# Fitting a minibinder to pyridoxamine 5'-phosphate oxidase

This site on pyridoxamine 5'-phosphate oxidase from Cytophagales mixes two kinds of chemistry. Hydrophobic side chains lie beside an open strand edge and a cluster of asparagines and threonines, so a binder must cover greasy surface while finding partners for the polar groups it buries.

Target sequence: MEGVIPAVVATSSSDGVPNITFISRLYKIDEAHVGLSYQFMNKTWRNLTENTACTAFITFADTMAMWKLKLQFVQEVKEGPVFEEMEMQLMALATPHHIDFSLHAALICRIVAVEPVFAGANI

Starting 64-residue minibinder: MSERVRRILEAVDRIFPNPRLRRVMRRQVLAAVAHFGPASEDPIGFDQEDNPEMAAFLASLYRN

Computed backbone of the complex, before any changes:
């Protein structure tokens, strides 16, 4: 996996209580969709069941450029080609460290907007 | 910077001790905090704080 950096995902409860999490892999499915790796029961999952809006912060290791992806959670999948591809990519990352794991689910999200992140944004 | 955000960044340092990855993860956390806005900093939840198995998994996966 070239330049694999974990993503930060921001969610909020239906009452607006914010939460952040680290995910091991964000996977581009097509021009309009990404998959988020989901391996542990957590507040992010609970938030997404009551508020489908989430935001991912990703960084490309070769340029160190950060992007903000505004997302809409669509569905959880536990099988099928997206799930299998994500599990295979995570296994390739985990195998050199002798980590035995299984992917719980892939969280399919629609891309609403993509924005670069700038340090020190002007007024 | 709020004490809550400082605690989250301390957790980043524990999970990702590699200096290059640590800087990136801290930067992404700060961007997420800015996304929520300053009034929201104190209640921010953090999944890896409440789930040490999740934190340990990430630390192992990105060890170099």
């Amino acid at each position: 996996m070239e330049g694999v950096i974990p993503a930060v995902v921001a969610t909020s409860s239906s009452d607006g209580v914010p939460n952040i999490t680290f995910i091991s892999r964000l996977y581009k499915i097509d021009e309009a969709h990404v998959g988020l790796s989901y391996q542990f029961m957590n507040k992010t999952w609970r938030n997404l069941t009551e508020n489908t809006a989430c935001t991912a912060f990703i960084t490309f290791a070769d340029t160190m450029a950060m992007w903000k992806l505004k997302l809409q959670f669509v569905q959880e999948v536990k099988e099928g080609p997206v799930f299998e591809e994500m599990e295979m990519q995570l296994m390739a990352l985990a195998t050199p460290h002798h980590i035995d794991f299984s992917l719980h689910a892939a969280l399919i999200c629609r891309i609403v907007a993509v924005e670069p992140v700038f340090a020190g944004a002007n007024i | 910077m709020s004490e809550r955000v400082r605690r989250i960044l301390e957790a980043v340092d524990r999970i990702f001790p590699n200096p290059r990855l640590r800087r990136v993860m801290r930067r992404q956390v700060l961007a997420a905090v800015a996304h929520f806005g300053p009034a929201s900093e104190d209640p921010i939840g953090f999944d890896q704080e409440d789930n040490p198995e999740m934190a340990a998994f990430l630390a192992s996966l990105y060890r170099n």

Nothing here is measured in a lab: structures and outcomes alike are computer predictions.

The binder's first two helices cover a patch around target Pro6, Phe22 and Phe57, a loop follows the target strand from Pro18 to Phe22, and the third helix reaches target Phe40 and Ile99. Each design is made from, and compared with, the best so far, called the template.

## A32I and D47Q

Binder Ala32, in helix 2, touches target Phe57. The binder's loop residue Asp47 hydrogen-bonds to target Asn19, Thr21, Thr44 and nearby backbone. Against the template, the predicted binding outcome is a large loss.

Ile32 adds target Val8, Ala10 and Ile20, while Gln47 trades the bonds to Asn19 and Thr21 for others. Crowding or a poorer polar fit could be responsible, so extra contacts are no guarantee of improvement.

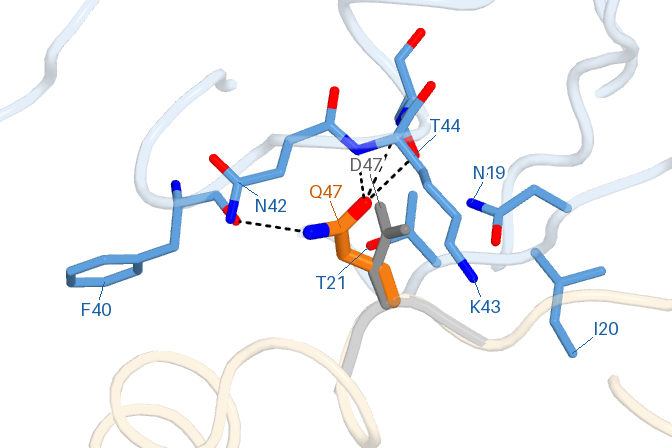
D47Q, with the old side chain gray, the new one orange and target residues, including Asn19, Thr21 and Thr44, blue. In every panel, a dashed line is a polar contact in that particular model; some don't hold up in repeat predictions, and the text doesn't count them.

## A32K and Y62W

Binder Ala32 changes alongside Tyr62 of helix 3, which touches target Val4, Pro6 and Leu93 and bonds to the Ser24 backbone. This design is predicted to bind far more loosely.

No reliable pose emerges, so contacts cannot explain it. Burying a lysine charge or accommodating a larger ring may be costly.

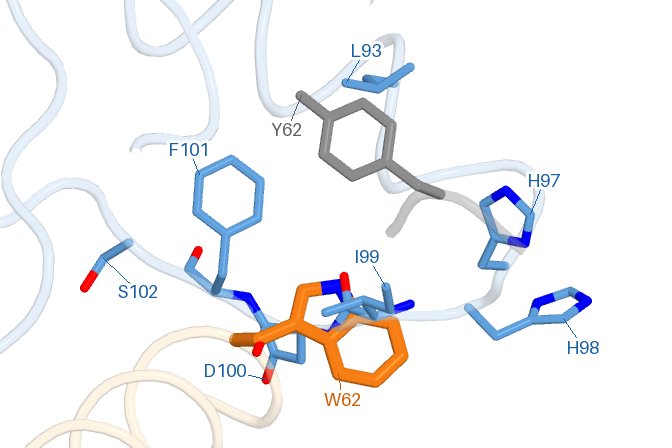
Y62W laid onto the template's pose, near target Leu93, His97, Ile99 and Phe101.

## I44W and E53M

Ile44 in the binder's loop rests on target Pro18 and Ile20, and Glu53 in helix 3 meets target Phe40. Modelled binding trails that of the template.

Trp44 adds target Ala10 and Asn19, and Met53 keeps Phe40, but binder Ile8 and Val29 leave target Ile20. The bulky indole may displace its neighbours.

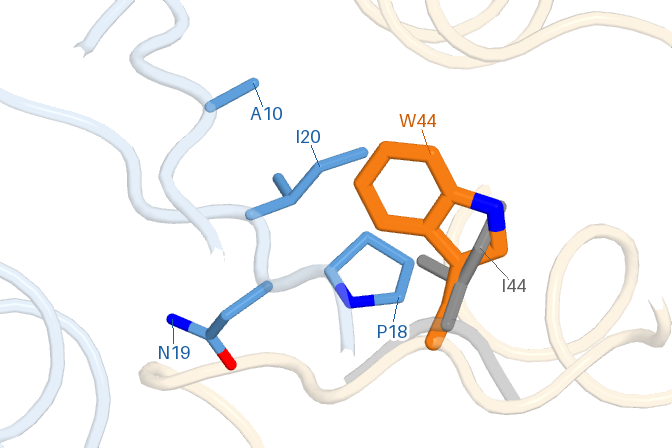
I44W with target Ala10, Pro18, Asn19 and Ile20.

## M54E and S60R

In binder helix 3, Met54 lies against target Phe40 and Ser60 against target Ile99. The computed binding outcome is a gain, and both substitutions enter the template.

Both new side chains keep those contacts, and binder Asp47 gains a hydrogen bond to target Asn42. Glutamate and arginine can pack with their carbon stems while their charges face water, which may suit these positions, though their separate effects are unknown.

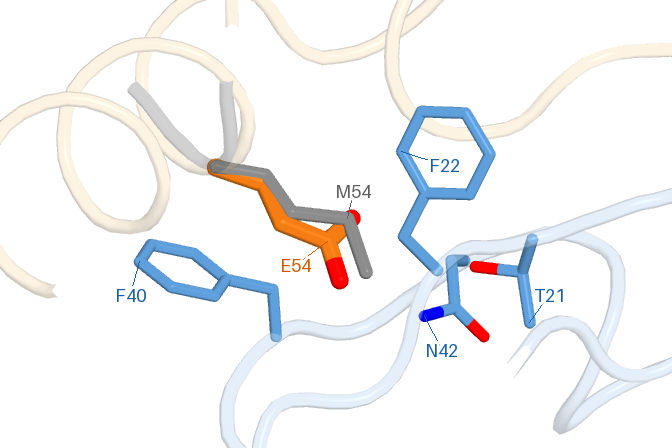
M54E with target Thr21, Phe22, Phe40 and Asn42.

## F16L and A32V

Binder Phe16, in the loop after helix 1, contacts target Pro6 and Phe22, while Ala32 faces target Phe57. The pair is expected to loosen binding.

Leu16 only grazes Phe22, and binder Ile15 loses it too. Val32 adds target Val8 and Ile20, but binder Gln28 parts from Phe57. Thinner cover of Phe22 and crowding under helix 2 are both plausible causes.

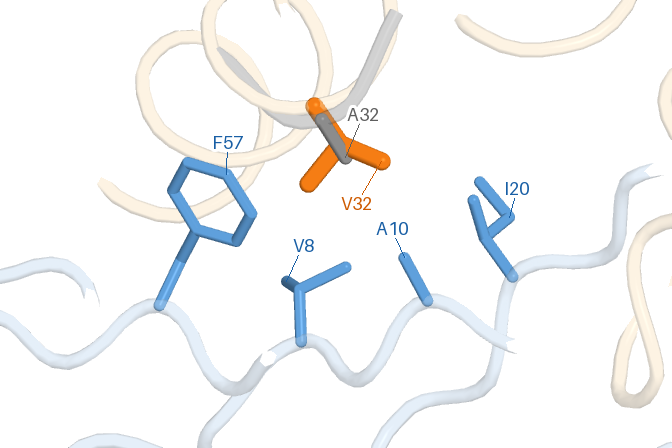
A32V with target Val8, Ala10, Ile20 and Phe57.

## I44E and F46L

In the binder's loop, Ile44 covers target Pro18 and Ile20. Phe46 covers target Ile20 and Phe22, and its backbone bonds to Asn19. Predicted binding falls far behind the template's.

Glu44 finds no lasting contact, and Leu46 shifts onto Pro18 and Ile20 without the Asn19 bond. A charge on this greasy surface may push the loop out of register.

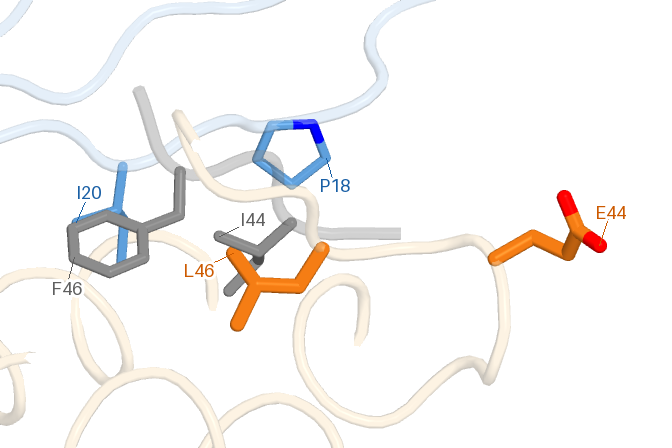
F46L and I44E near target Pro18 and Ile20, with the old binder laid onto the new pose.

## F46N and Y62F

Binder Phe46 sits on target Ile20 and Phe22. Binder Tyr62 touches target Val4, Pro6 and Ser24, bonding to the serine's backbone. The predicted result is a binding gain, and both substitutions are carried forward.

Asn46 keeps the backbone bond to target Asn19 and replaces ring packing with a hydrogen bond to the Ile20 backbone. Phe62 retains its packing without the hydroxyl's bond. An amide may suit the strand edge and a plain ring the mostly nonpolar patch, but neither is tested alone.

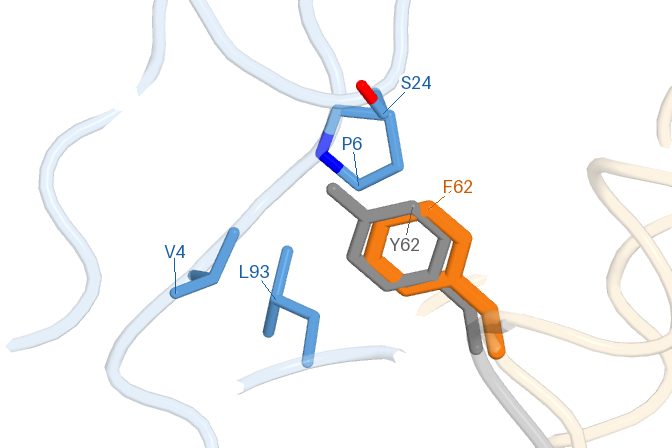
Y62F with target Val4, Pro6, Ser24 and Leu93.

## D47R and F62L

Binder Asp47 now bonds to target Asn19, Thr21, Asn42 and Thr44, while Phe62 covers target Val4, Pro6 and Ser24. The design is modelled as binding much more weakly.

Arg47 touches only target Val17, and Leu62 only Pro6. A long cation probably cannot replace a compact anion here, especially beside target Lys43.

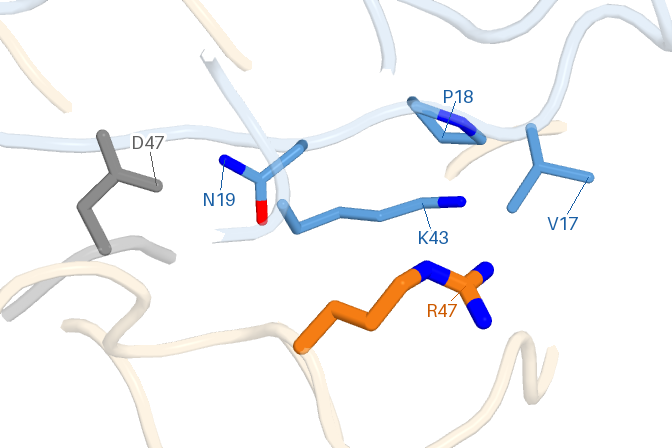
D47R near target Val17, Pro18, Asn19 and Lys43, with the old binder laid onto the new pose.

## V24I and P43R

Val24 in binder helix 2 contacts target Ile5, Thr59 and Met64, and the binder's loop residue Pro43 touches target Pro18. Computed binding surpasses the template's, so both substitutions stay.

Ile24 keeps the same partners and may fill the space better. Arg43 holds Pro18 and adds a hydrogen bond to the backbone of target Gly16, while binder Arg20 gains one to that of target Ala61. Either substitution could account for the gain.

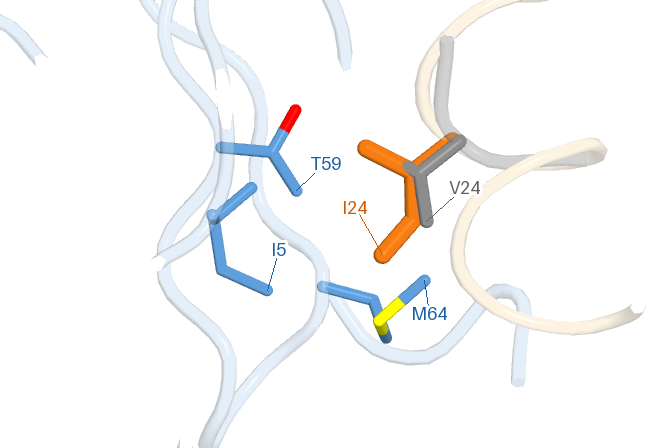
V24I with target Ile5, Thr59 and Met64.

## D47S and F62M

These substitutions replace binder Asp47, in the target's polar cluster, and Phe62, over target Val4, Pro6 and Ser24. Relative to the template, the expected binding outcome is a loss.

Ser47 still bonds to target Asn19, Thr21 and Thr44, but not to Asn42 or the Lys43 and Thr44 backbone. Met62 misses Val4. Each seems only a partial stand-in.

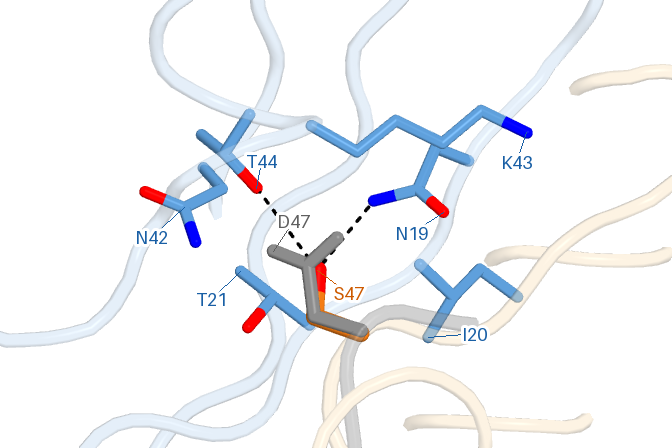
D47S with target Asn19, Thr21, Asn42, Lys43 and Thr44.

## I24K and A32I

On binder helix 2, Ile24 meets target Ile5, Thr59 and Met64, and Ala32 meets target Ile20 and Phe57. The prediction is for much looser binding.

Lys24 loses Ile5, Ile32 adds target Val8, and binder Ile8 and Ala11 leave target Phe22. Charge in a largely nonpolar spot, or bulk beneath the helix, may unsettle the fit.

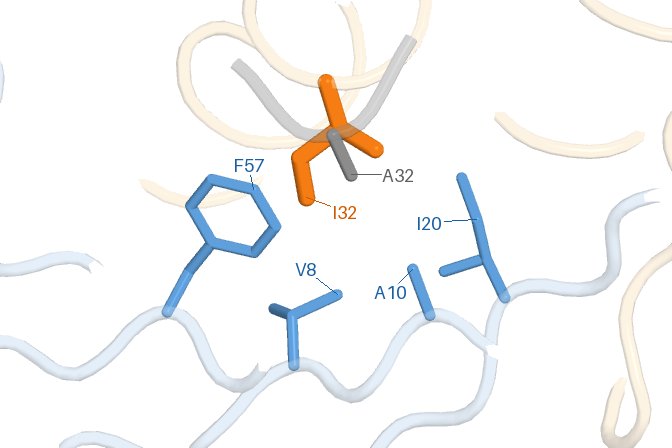
A32I with target Val8, Ala10, Ile20 and Phe57.

## A11Q and R27H

Binder Ala11 in helix 1 touches target Phe22, and Arg27 in helix 2 leans on target Met66. Predicted binding resembles that of the template, which is retained.

Gln11 keeps Phe22, while His27 only brushes Met66, suggesting that close packing at position 27 matters little.

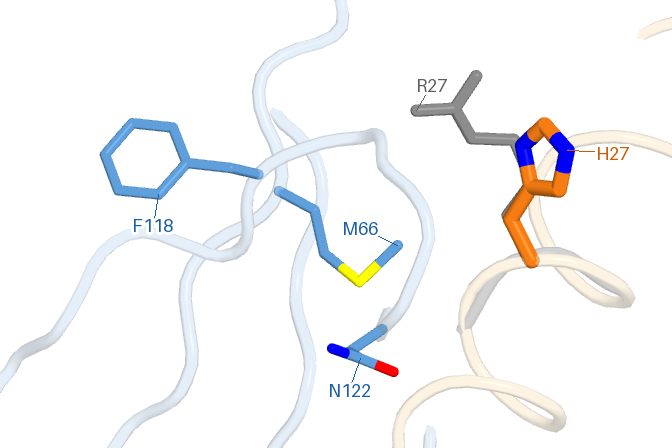
R27H with target Met66, Phe118 and Asn122.

## R43K and E53M

Binder Arg43 touches target Pro18 and bonds to the Gly16 backbone, while binder Glu53 contacts target Phe40. The computed binding outcome is a wash, and the template stands.

Lys43 keeps only Pro18, and Met53 scarcely reaches Phe40. The Gly16 bond therefore looks dispensable.

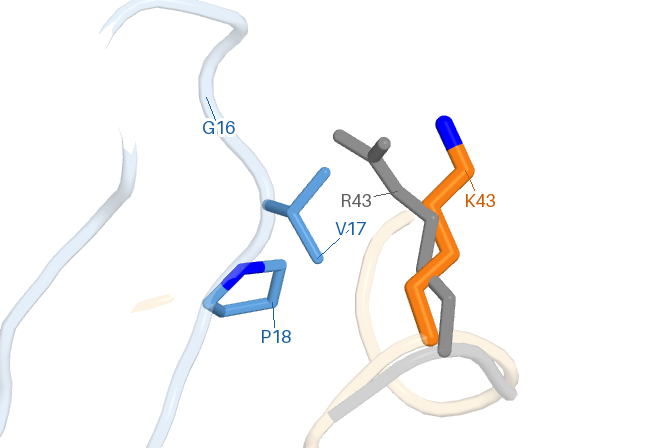
R43K with target Gly16, Val17 and Pro18.

## G45N and R60V

Binder Gly45 pairs backbone to backbone with target Pro18 and Ile20. Binder Arg60 touches target Ile99, and its backbone bonds to His97. The design is predicted to bind much like the template and is not adopted.

These bonds all persist, probably because they need no particular side chain. Asn45 adds target Lys43 and Val60 packs against His97, with no evident net benefit.

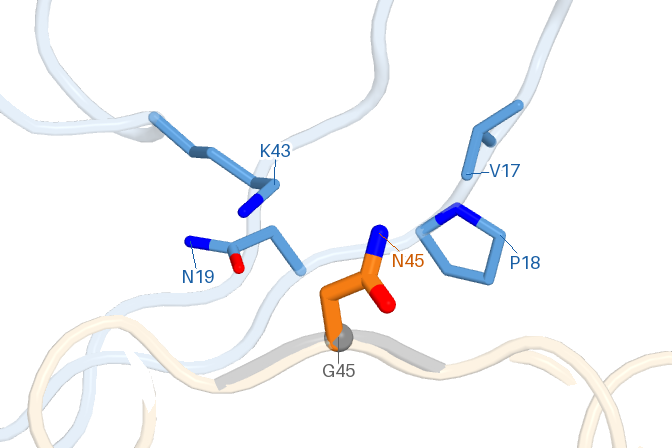
G45N with target Val17, Pro18, Asn19 and Lys43.

## A11V and V12T

Ala11 and Val12 of binder helix 1 both touch target Phe22. Modelled binding is about level with the template's, and neither substitution is kept.

Val11 has no stable target contact, while Thr12 stays on Phe22, perhaps because threonine shares valine's branched shape.

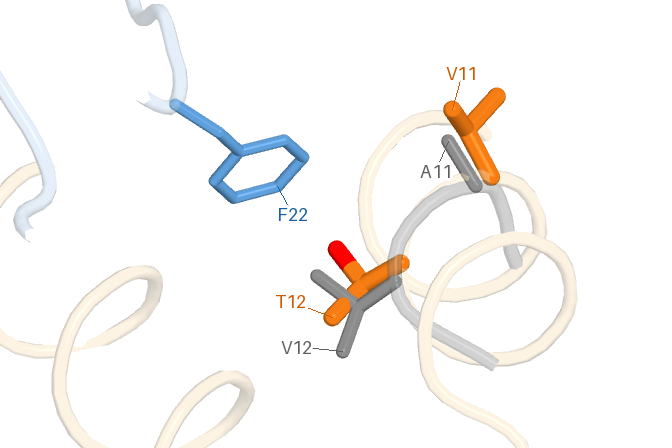
V12T and A11V with target Phe22.

## F36H and D47Q

Phe36 of binder helix 2 spans target Ala10, Pro18, Asn19 and Ile20, while binder Asp47 engages the polar cluster. The predicted outcome for binding is a loss.

His36 bonds to the Asn19 backbone but leaves Ile20. Gln47 forfeits the bonds to target Asn19, Thr21, Asn42 and Thr44, likely because a longer, neutral side chain fits poorly, although the histidine may also contribute.

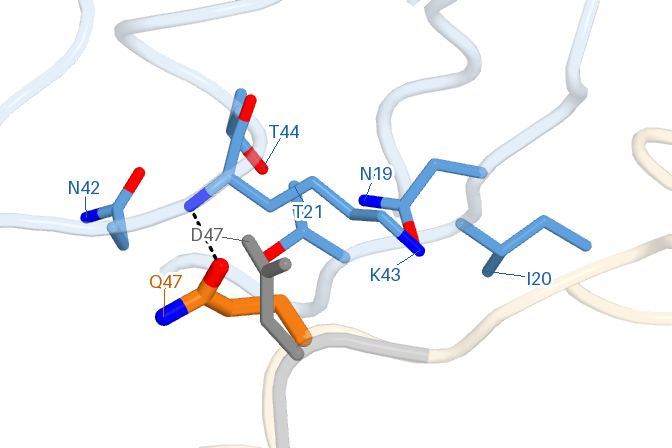
D47Q with target Asn19, Thr21, Asn42, Lys43 and Thr44.

## V24I, P43R, F46N, M54E, S60R and Y62F together

The best design carries these six substitutions and is predicted to bind far better than the start, with a confidently modelled interface.

Final sequence: MSERVRRILEAVDRIFPNPRLRRIMRRQVLAAVAHFGPASEDRIGNDQEDNPEEAAFLARLFRN

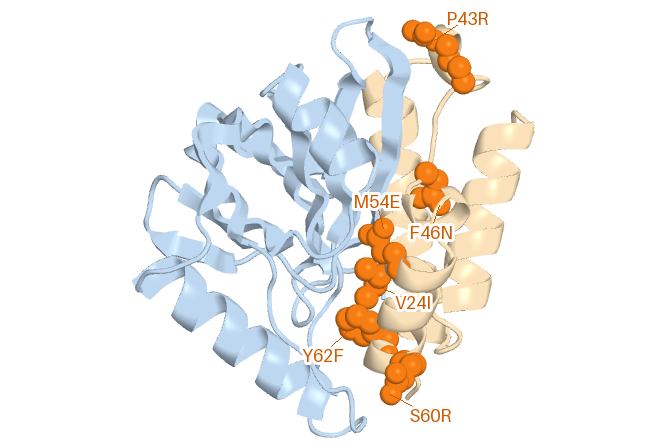
The final complex, with the target pale blue, the binder pale orange and side chains that differ from the start as orange spheres.

## What this target wants from a binder

The predictions favor a binder loop that pairs with the target strand through the backbone of positions 45 and 47, with aspartate at 47 engaging target Asn19, Thr21, Asn42 and Thr44. Binder Gln28 and Gln48 supply further hydrogen bonds but are never varied.

Around this polar centre, the favored binder has hydrophobic side chains at 24 and 44, phenylalanines at 16, 36 and 62, and a small alanine at 32. Asparagine at 46 and glutamate at 54 belong to improved designs, while positions 11, 12, 27, 43, 45, 53 and 60 tolerate some change.

The predictions argue against replacing binder Asp47, enlarging Ala32, putting charge at 24 or 44 or tryptophan at 44 or 62, and giving up those phenylalanine rings. Because every substitution comes with a partner, each of these preferences remains an inference.